The target was a DUF3006 domain-containing protein from Bacillaceae: MNSGRFSCVYTVDRFEKDIVVLLYREDESIKIELSKNDINISVSEGDILNITFEGSNLINIEFLIQETKEAREEAEELLKKILDN

The starting antibody Fv, numbered sequentially along each chain, was: VH: DVQLQESGPSLVKPSQTLSLTCSVTGDFEYFFYWSWIRKFPGNRLEYMGYVTFPGYYDYNPSLKSRISITRDTSKNQYYLDLNSVTTEDTATYYCANLVKGYWGQGTLVTVSA VL: DIVLTQSPATLSVTPGNSVSLSCRASQSVGNSLHWYQQKSHESPRLLIKFASQSVSGIPSRFSGSGSGTDFTLSINSVETEDFGMYFCQQRSSTLLTFGGGTKLEIK

Predicted structure:
Amino acid sequence: MNSGRFSCVYTVDRFEKDIVVLLYREDESIKIELSKNDINISVSEGDILNITFEGSNLINIEFLIQETKEAREEAEELLKKILDN
Amino acid sequence: DVQLQESGPSLVKPSQTLSLTCSVTGDFEYFFYWSWIRKFPGNRLEYMGYVTFPGYYDYNPSLKSRISITRDTSKNQYYLDLNSVTTEDTATYYCANLVKGYWGQGTLVTVSA
Amino acid sequence: DIVLTQSPATLSVTPGNSVSLSCRASQSVGNSLHWYQQKSHESPRLLIKFASQSVSGIPSRFSGSGSGTDFTLSINSVETEDFGMYFCQQRSSTLLTFGGGTKLEIK
């Protein structure tokens, strides 16, 4: 792996005051926080983002359209199973 | 609350590898970054490097040839290995999350024959 | 490397008076300058993040100002519990660095 820069995939969990809380997608028990002022795109809860860091510094955010659609469909189907029981 | 605790030997001989463990308890789910910092006699602080939860890492260039920072996410533990130590590596070693400002209590490691 | 120069090295003060501690960076760090307190036999405690932002649980008598290369930590009405070492730290570059510290001691 290249040192210095890395990219990981996160799900937008919620908005608090001036921060956005995101869950690390490979293990959603792990969270990160970003300043709303650092995010230059419009995001909503449940959006899936590929975020590039250099150390702890934000370099880039990419909205993952297809992954977001698939995750929302999967979550809706799971909810249906819970409610039907 | 989050608690960070360093553990390992307090005395290491020159040329050996210094190995320390950072154990994290509490609300560790906010900890994506894990750093090691050391404080020399005379109060100089030196950043050593970090590892992330998925395993990305970067090291202080002055240590790059002899340092390794790793993790075991199943144990919530993070490790420092510093090879080929000399008496100049005598310091208090801290693990920390520098984004949140959480530090362990520190462990003094003396390198002496 | 970004060098952080703190001054003075030692600052003697009578409790109740106010003090200012200086940190100067060798190149711009924007607002990514953070202040720590370290008392004897304790770990560092984060006081101020991003030059001037408050940290939960830190007394309001601590405040920070500055940007770029010149930064100040202010302590209004110093209390006896405030004596100890104060460090600045930058996270603007991938190699994080600390200042040499200011010792705050009782006059």

Every structure, and every verdict on whether binding rose, fell or held steady, came from computation rather than experiment.

The first mutant, heavy Phe32Leu/Tyr33Trp/Tyr56Phe, was predicted to improve binding and became the running best. Heavy Phe32 had lain against target Phe6, Tyr10, Tyr24, Ile30 and Ile32, whereas leucine reached only Ile32. Heavy Trp33 kept the tyrosine's contacts, including a hydrogen bond to the target Gly55 backbone, and added target Phe53. Heavy Phe56 and Tyr57 picked up target Met1, while heavy Tyr50 lost target Phe6. The larger indole may have offset the lost packing, but no substitution could be credited individually.

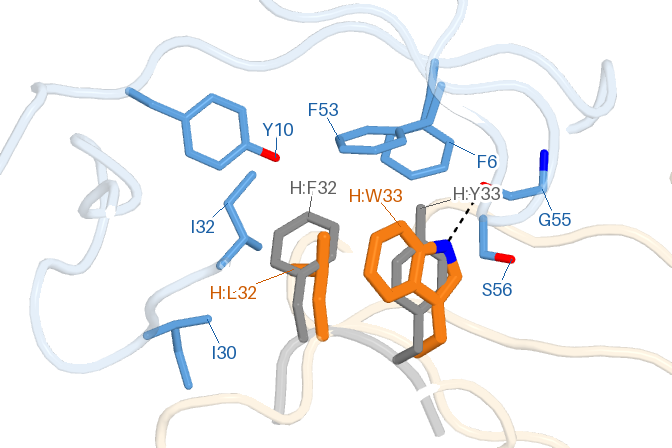
Heavy Phe32Leu/Tyr33Trp near target Phe6, Ile32, Phe53 and Gly55, with old side chains gray, new ones orange and target residues blue. Only one of the repeated predictions is pictured each time, with dashes for its possible hydrogen bonds; only those that persist from model to model count as bonds in the text.

Heavy Leu32Gly/Tyr50Leu/Asp58Gly was predicted to impair binding severely. The replaced residues had rested on target Ile32, Gly55 and Gly4, respectively, and the mutant could not be placed reliably on the target. The glycines may have both removed packing and loosened the loops, though their effect could not be separated from the leucine's.

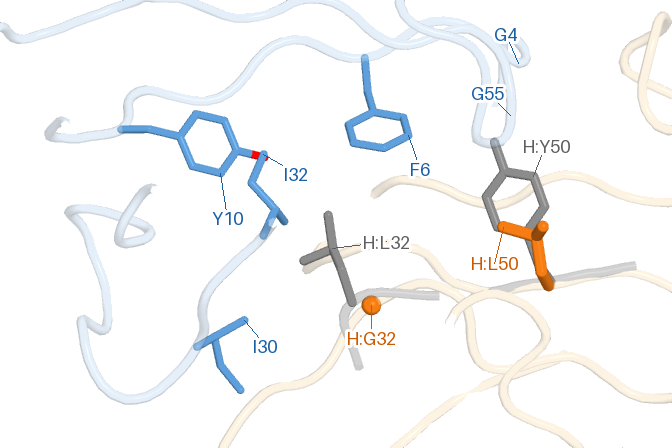
Heavy Leu32Gly/Tyr50Leu, overlaid on the earlier pose, near target Phe6, Ile32 and Gly55.

On its own, heavy Tyr57Leu was predicted to be very harmful. The tyrosine had covered target Met1 and Asn2 and made a main-chain hydrogen bond with Met1; with leucine, no dependable complex emerged. Leucine could in principle make the same bond, so the ring probably mattered for packing or for the shape of CDR-H2.

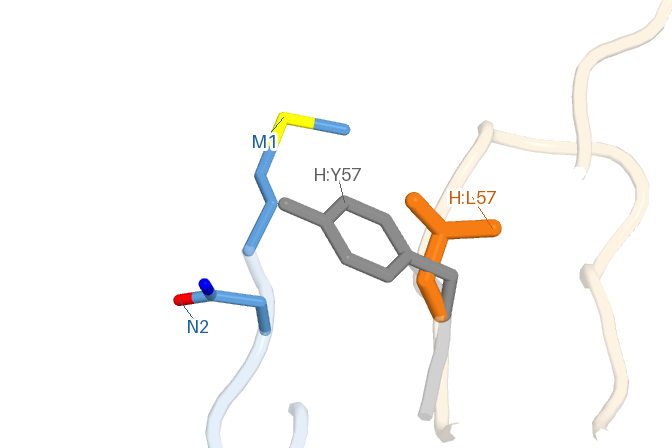
Heavy Tyr57Leu, overlaid on the earlier pose, beside target Met1 and Asn2.

Heavy Tyr30Leu/Trp33Thr with light Thr94His was predicted to be harmless but offered no clear gain, so the running best stood. The antibody, however, sat differently. Heavy residue 30 exchanged a hydrogen bond to target Arg14 and packing on Lys31 and Glu33 for contact with Gly4 and Phe6. Heavy Thr33 met target Ile30, away from the tryptophan's site around Phe6 and Gly55, and light residue 94 left target Glu54 to graze Ser29. The result therefore said little about tolerance within the earlier pose.

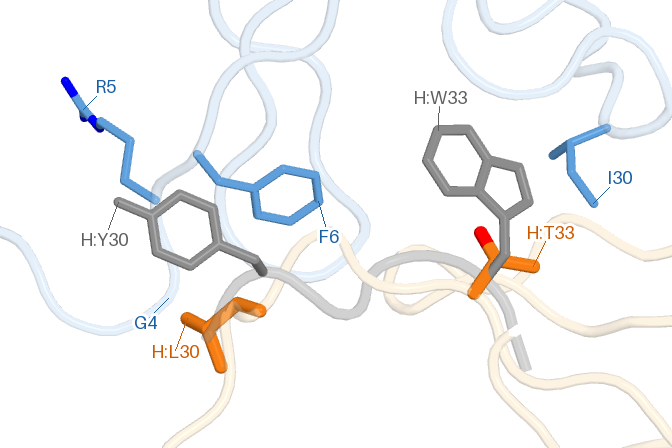
Heavy Tyr30Leu/Trp33Thr near target Gly4, Phe6 and Ile30, with the old binder superimposed on the new pose.

Heavy Glu29Ser was predicted to improve binding greatly and was carried forward into the running best. Serine gave up a salt bridge to target Lys31 but kept the packing and the backbone-to-backbone hydrogen bond with that strand residue. Heavy Phe28 gained contact with target Ile30 and heavy Trp33 with target Ile32, while heavy Tyr57 lost its packing on target Met1. Exposed salt bridges often contribute little, and the smaller side chain plausibly let CDR-H1 settle against the strand's hydrophobic residues.

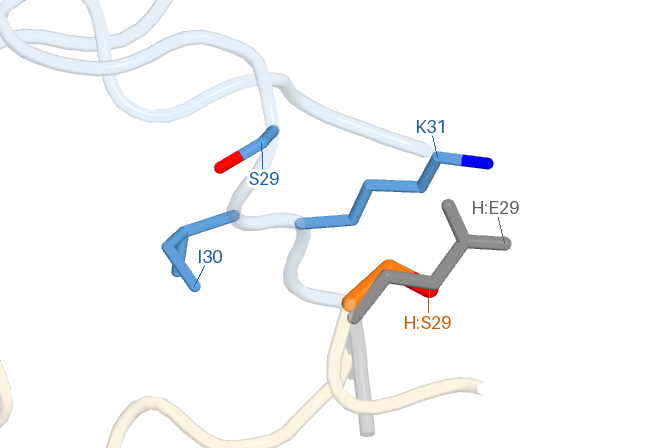
Heavy Glu29Ser alongside target Ser29, Ile30 and Lys31.

A large loss of binding was predicted for heavy Phe28Pro/Thr52Glu/Phe56Val. Heavy Phe28 had touched target Ile30, and heavy Thr52 and Phe56 had both leaned on target Phe6. The mutant's placement was uncertain, and a proline in the loop, a charge beside a hydrophobic ring or the loss of aromatic surface could each have been responsible.

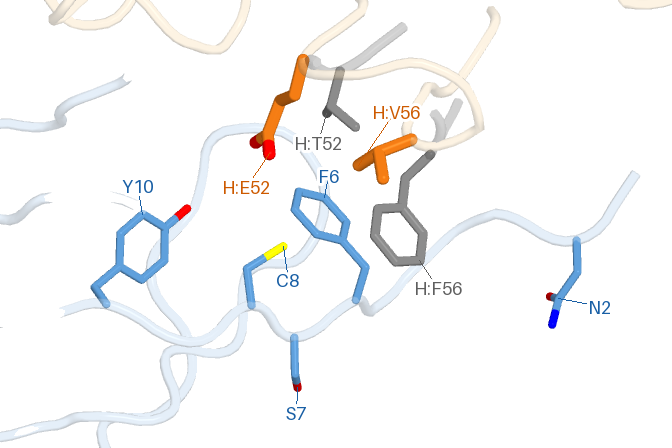
Heavy Thr52Glu/Phe56Val near target Phe6, Cys8 and Tyr10.

Heavy Pro54Ala was predicted to be strongly harmful. Proline had nestled against target Cys8 and Tyr24, which alanine only brushed. Other contacts disappeared too: heavy Phe28 with target Ile30, heavy Trp33 with target Ile32, and heavy Phe53 with target Asp27. That spread suggested that the proline's fit and rigidity helped seat both CDR-H1 and CDR-H2.

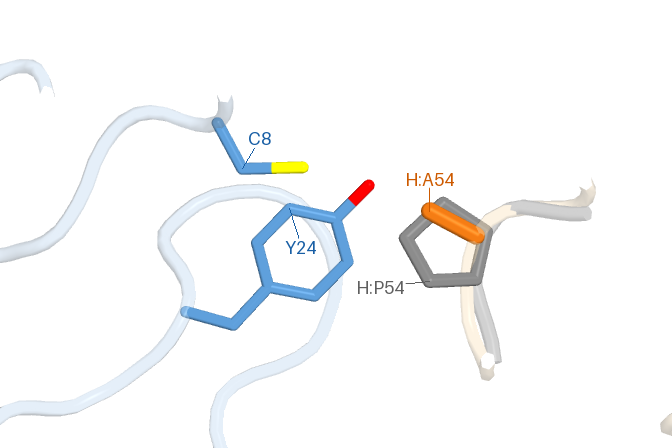
Heavy Pro54Ala opposite target Cys8 and Tyr24.

Combining heavy Tyr30Leu/Tyr50Phe with light Thr94Arg was predicted to impair binding sharply, and gave no trustworthy pose. Heavy Tyr30 had lain along target Lys31, Ile32 and Glu33, making a hydrogen bond to Glu33 that a leucine side chain could not supply. Heavy Tyr50 had contacted target Gly55, and light Thr94 target Glu54. Any attraction between the new arginine and Glu54 was apparently insufficient, but the cause of the loss was not isolated.

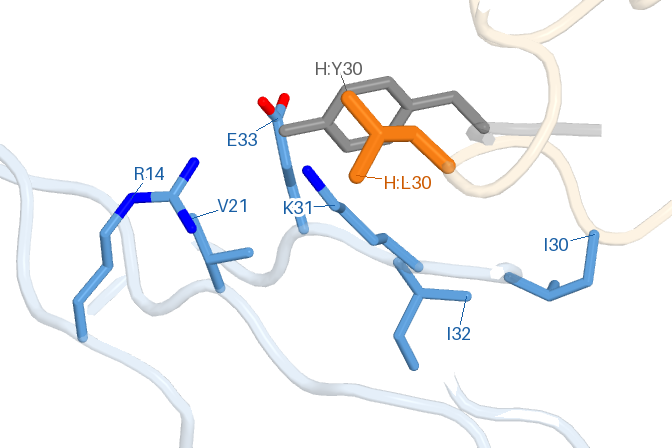
Heavy Tyr30Leu, overlaid on the earlier pose, near target Arg14, Lys31, Ile32 and Glu33.

Heavy Ser29Ile was predicted to be highly harmful. Where serine had paired its backbone with target Lys31, isoleucine yielded no convincing arrangement. Its bulky, β-branched side chain may have obstructed that close approach, consistent with serine also outperforming the longer glutamate.

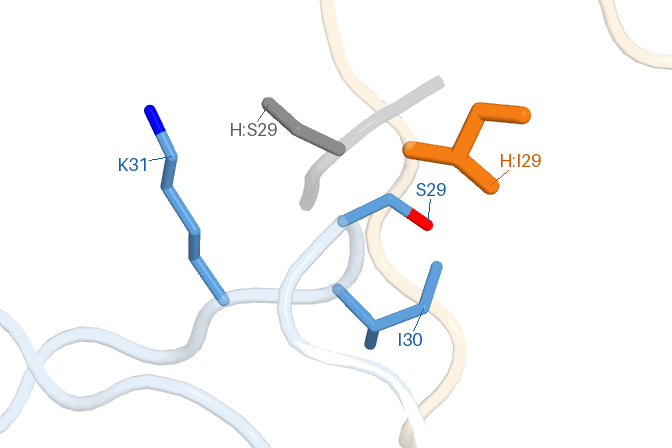
Heavy Ser29Ile, overlaid on the earlier pose, beside target Ser29, Ile30 and Lys31.

With heavy Phe56Leu, binding was predicted to be badly impaired. The phenylalanine had packed against target Phe6, and the mutant had no well-defined position on the target. Since leucine is also hydrophobic, the site seemed to require a flat aromatic face.

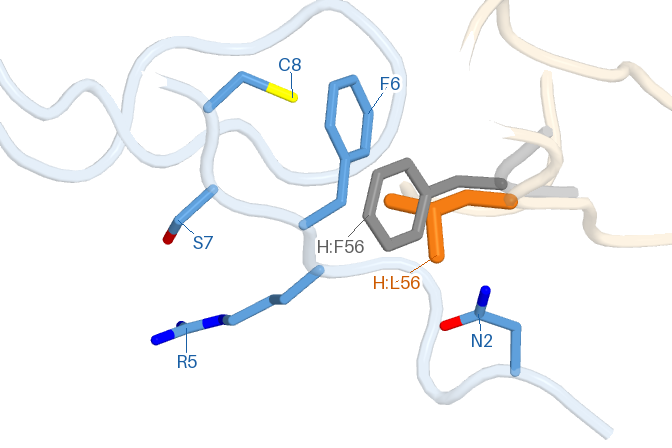
Heavy Phe56Leu, overlaid on the earlier pose, near target Phe6 and Cys8.

Heavy Trp33Phe was predicted to be very harmful, leaving the pose in doubt. Tryptophan had spanned target Phe6, Ile32, Phe53, Gly55 and Ser56 while hydrogen-bonding to the Gly55 backbone. Phenylalanine is smaller and lacks the donor that both tryptophan and the original tyrosine offered, so aromatic character alone was probably not enough.

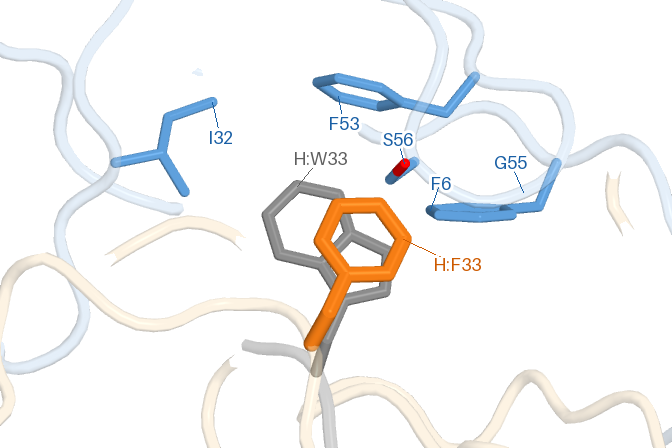
Heavy Trp33Phe among target Phe6, Ile32, Phe53, Gly55 and Ser56.

The heavy Tyr30Ser mutant was predicted to impair binding, though less drastically. Serine made a main-chain hydrogen bond with target Lys31, and heavy Leu32 gained target Phe6. These apparently did not repay the loss of the tyrosine's packing along target Lys31 to Glu33 and its hydrogen bond to Glu33.

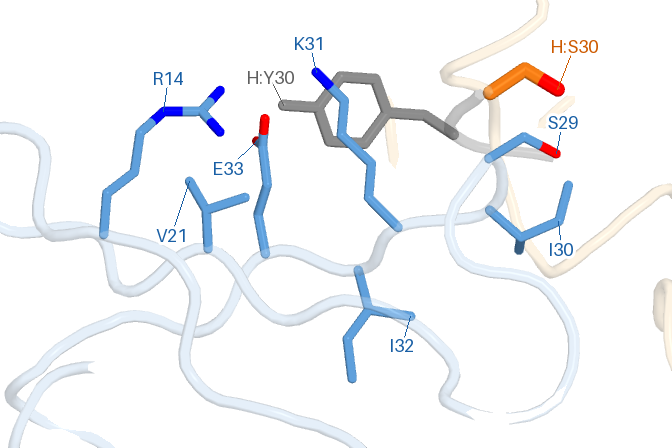
Heavy Tyr30Ser near target Lys31, Ile32 and Glu33.

For heavy Pro54Leu, the prediction was severe impairment. No reliable model showed how leucine would meet target Cys8 and Tyr24, the proline's partners. With both a smaller and a larger replacement faring poorly, the proline's ring shape and backbone restraint seemed more important than volume.

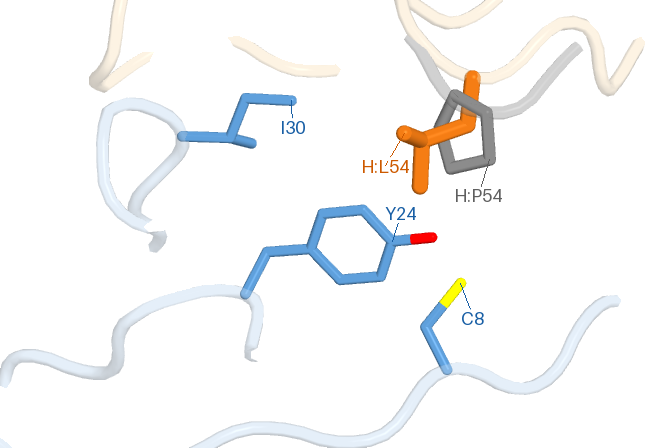
Heavy Pro54Leu near target Cys8, Tyr24 and Ile30.

Heavy Trp33Pro was predicted to harm binding greatly, and no credible complex was obtained. Proline could neither cover the patch around target Phe6, Ile32 and Phe53 nor donate a hydrogen bond to Gly55, and it may also have distorted CDR-H1.

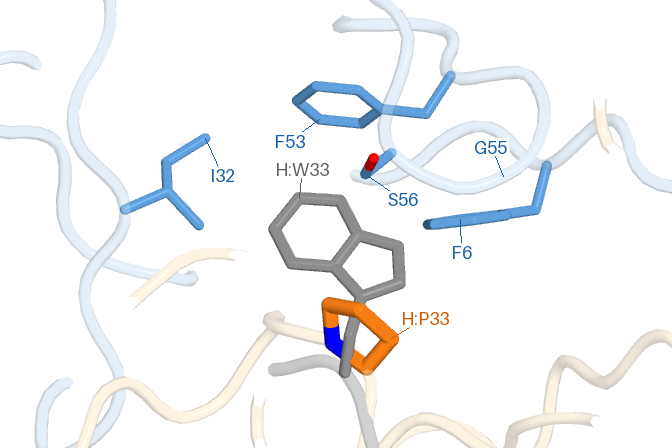
Heavy Trp33Pro, overlaid on the earlier pose, among target Phe6, Ile32, Phe53 and Gly55.

Heavy Phe56Thr was predicted to be strongly harmful, with the binding mode left unresolved. A short, polar side chain was presumably a poor substitute for a ring against target Phe6, in keeping with the leucine mutant and the combination containing valine.

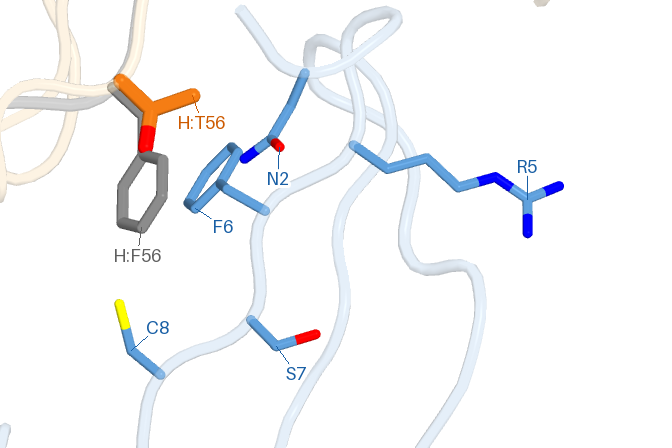
Heavy Phe56Thr near target Phe6, Ser7 and Cys8.

The best design overall carried heavy Glu29Ser/Phe32Leu/Tyr33Trp/Tyr56Phe and an unchanged light chain. Its interface was modelled with confidence, and it was predicted to bind far better than the start.

Its sequence was: VH: DVQLQESGPSLVKPSQTLSLTCSVTGDFSYFLWWSWIRKFPGNRLEYMGYVTFPGFYDYNPSLKSRISITRDTSKNQYYLDLNSVTTEDTATYYCANLVKGYWGQGTLVTVSA VL: DIVLTQSPATLSVTPGNSVSLSCRASQSVGNSLHWYQQKSHESPRLLIKFASQSVSGIPSRFSGSGSGTDFTLSINSVETEDFGMYFCQQRSSTLLTFGGGTKLEIK

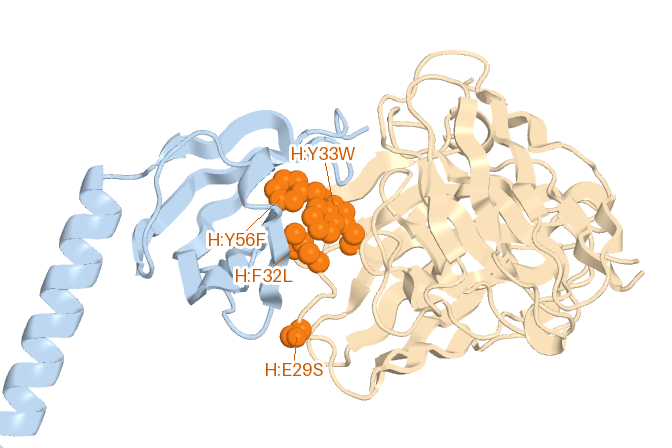
The final complex, with the target pale blue, the binder pale orange and the side chains that differ from the start as orange spheres.

Taken together, the predictions favored a binder that laid heavy CDR-H1 along the target strand from Ile30 to Glu33 and surrounded target Phe6 with aromatic rings. On the heavy chain, that meant a small serine at 29 for backbone pairing with target Lys31, and tyrosine at 30 to pack on the strand and bond to Glu33. At heavy 33 it meant tryptophan, combining broad packing with a donor for target Gly55. In CDR-H2, the preference was for proline at heavy 54 against target Cys8 and Tyr24, and for aromatics at heavy 56 and 57, although 57 was tested only before Glu29Ser.

Heavy Leu32 ended up against target Ile30 and Ile32 but was never varied alone. The salt bridge from heavy Lys100 to target Glu33 and the hydrogen bonds from light Arg91 to target Ser56 and Asn57 persisted untested. Within this pose, the predictions argued against adding bulk at heavy 29, losing the donor at heavy 33, replacing heavy Pro54, or trading the rings at heavy 30, 56 and 57 for aliphatic or small polar side chains.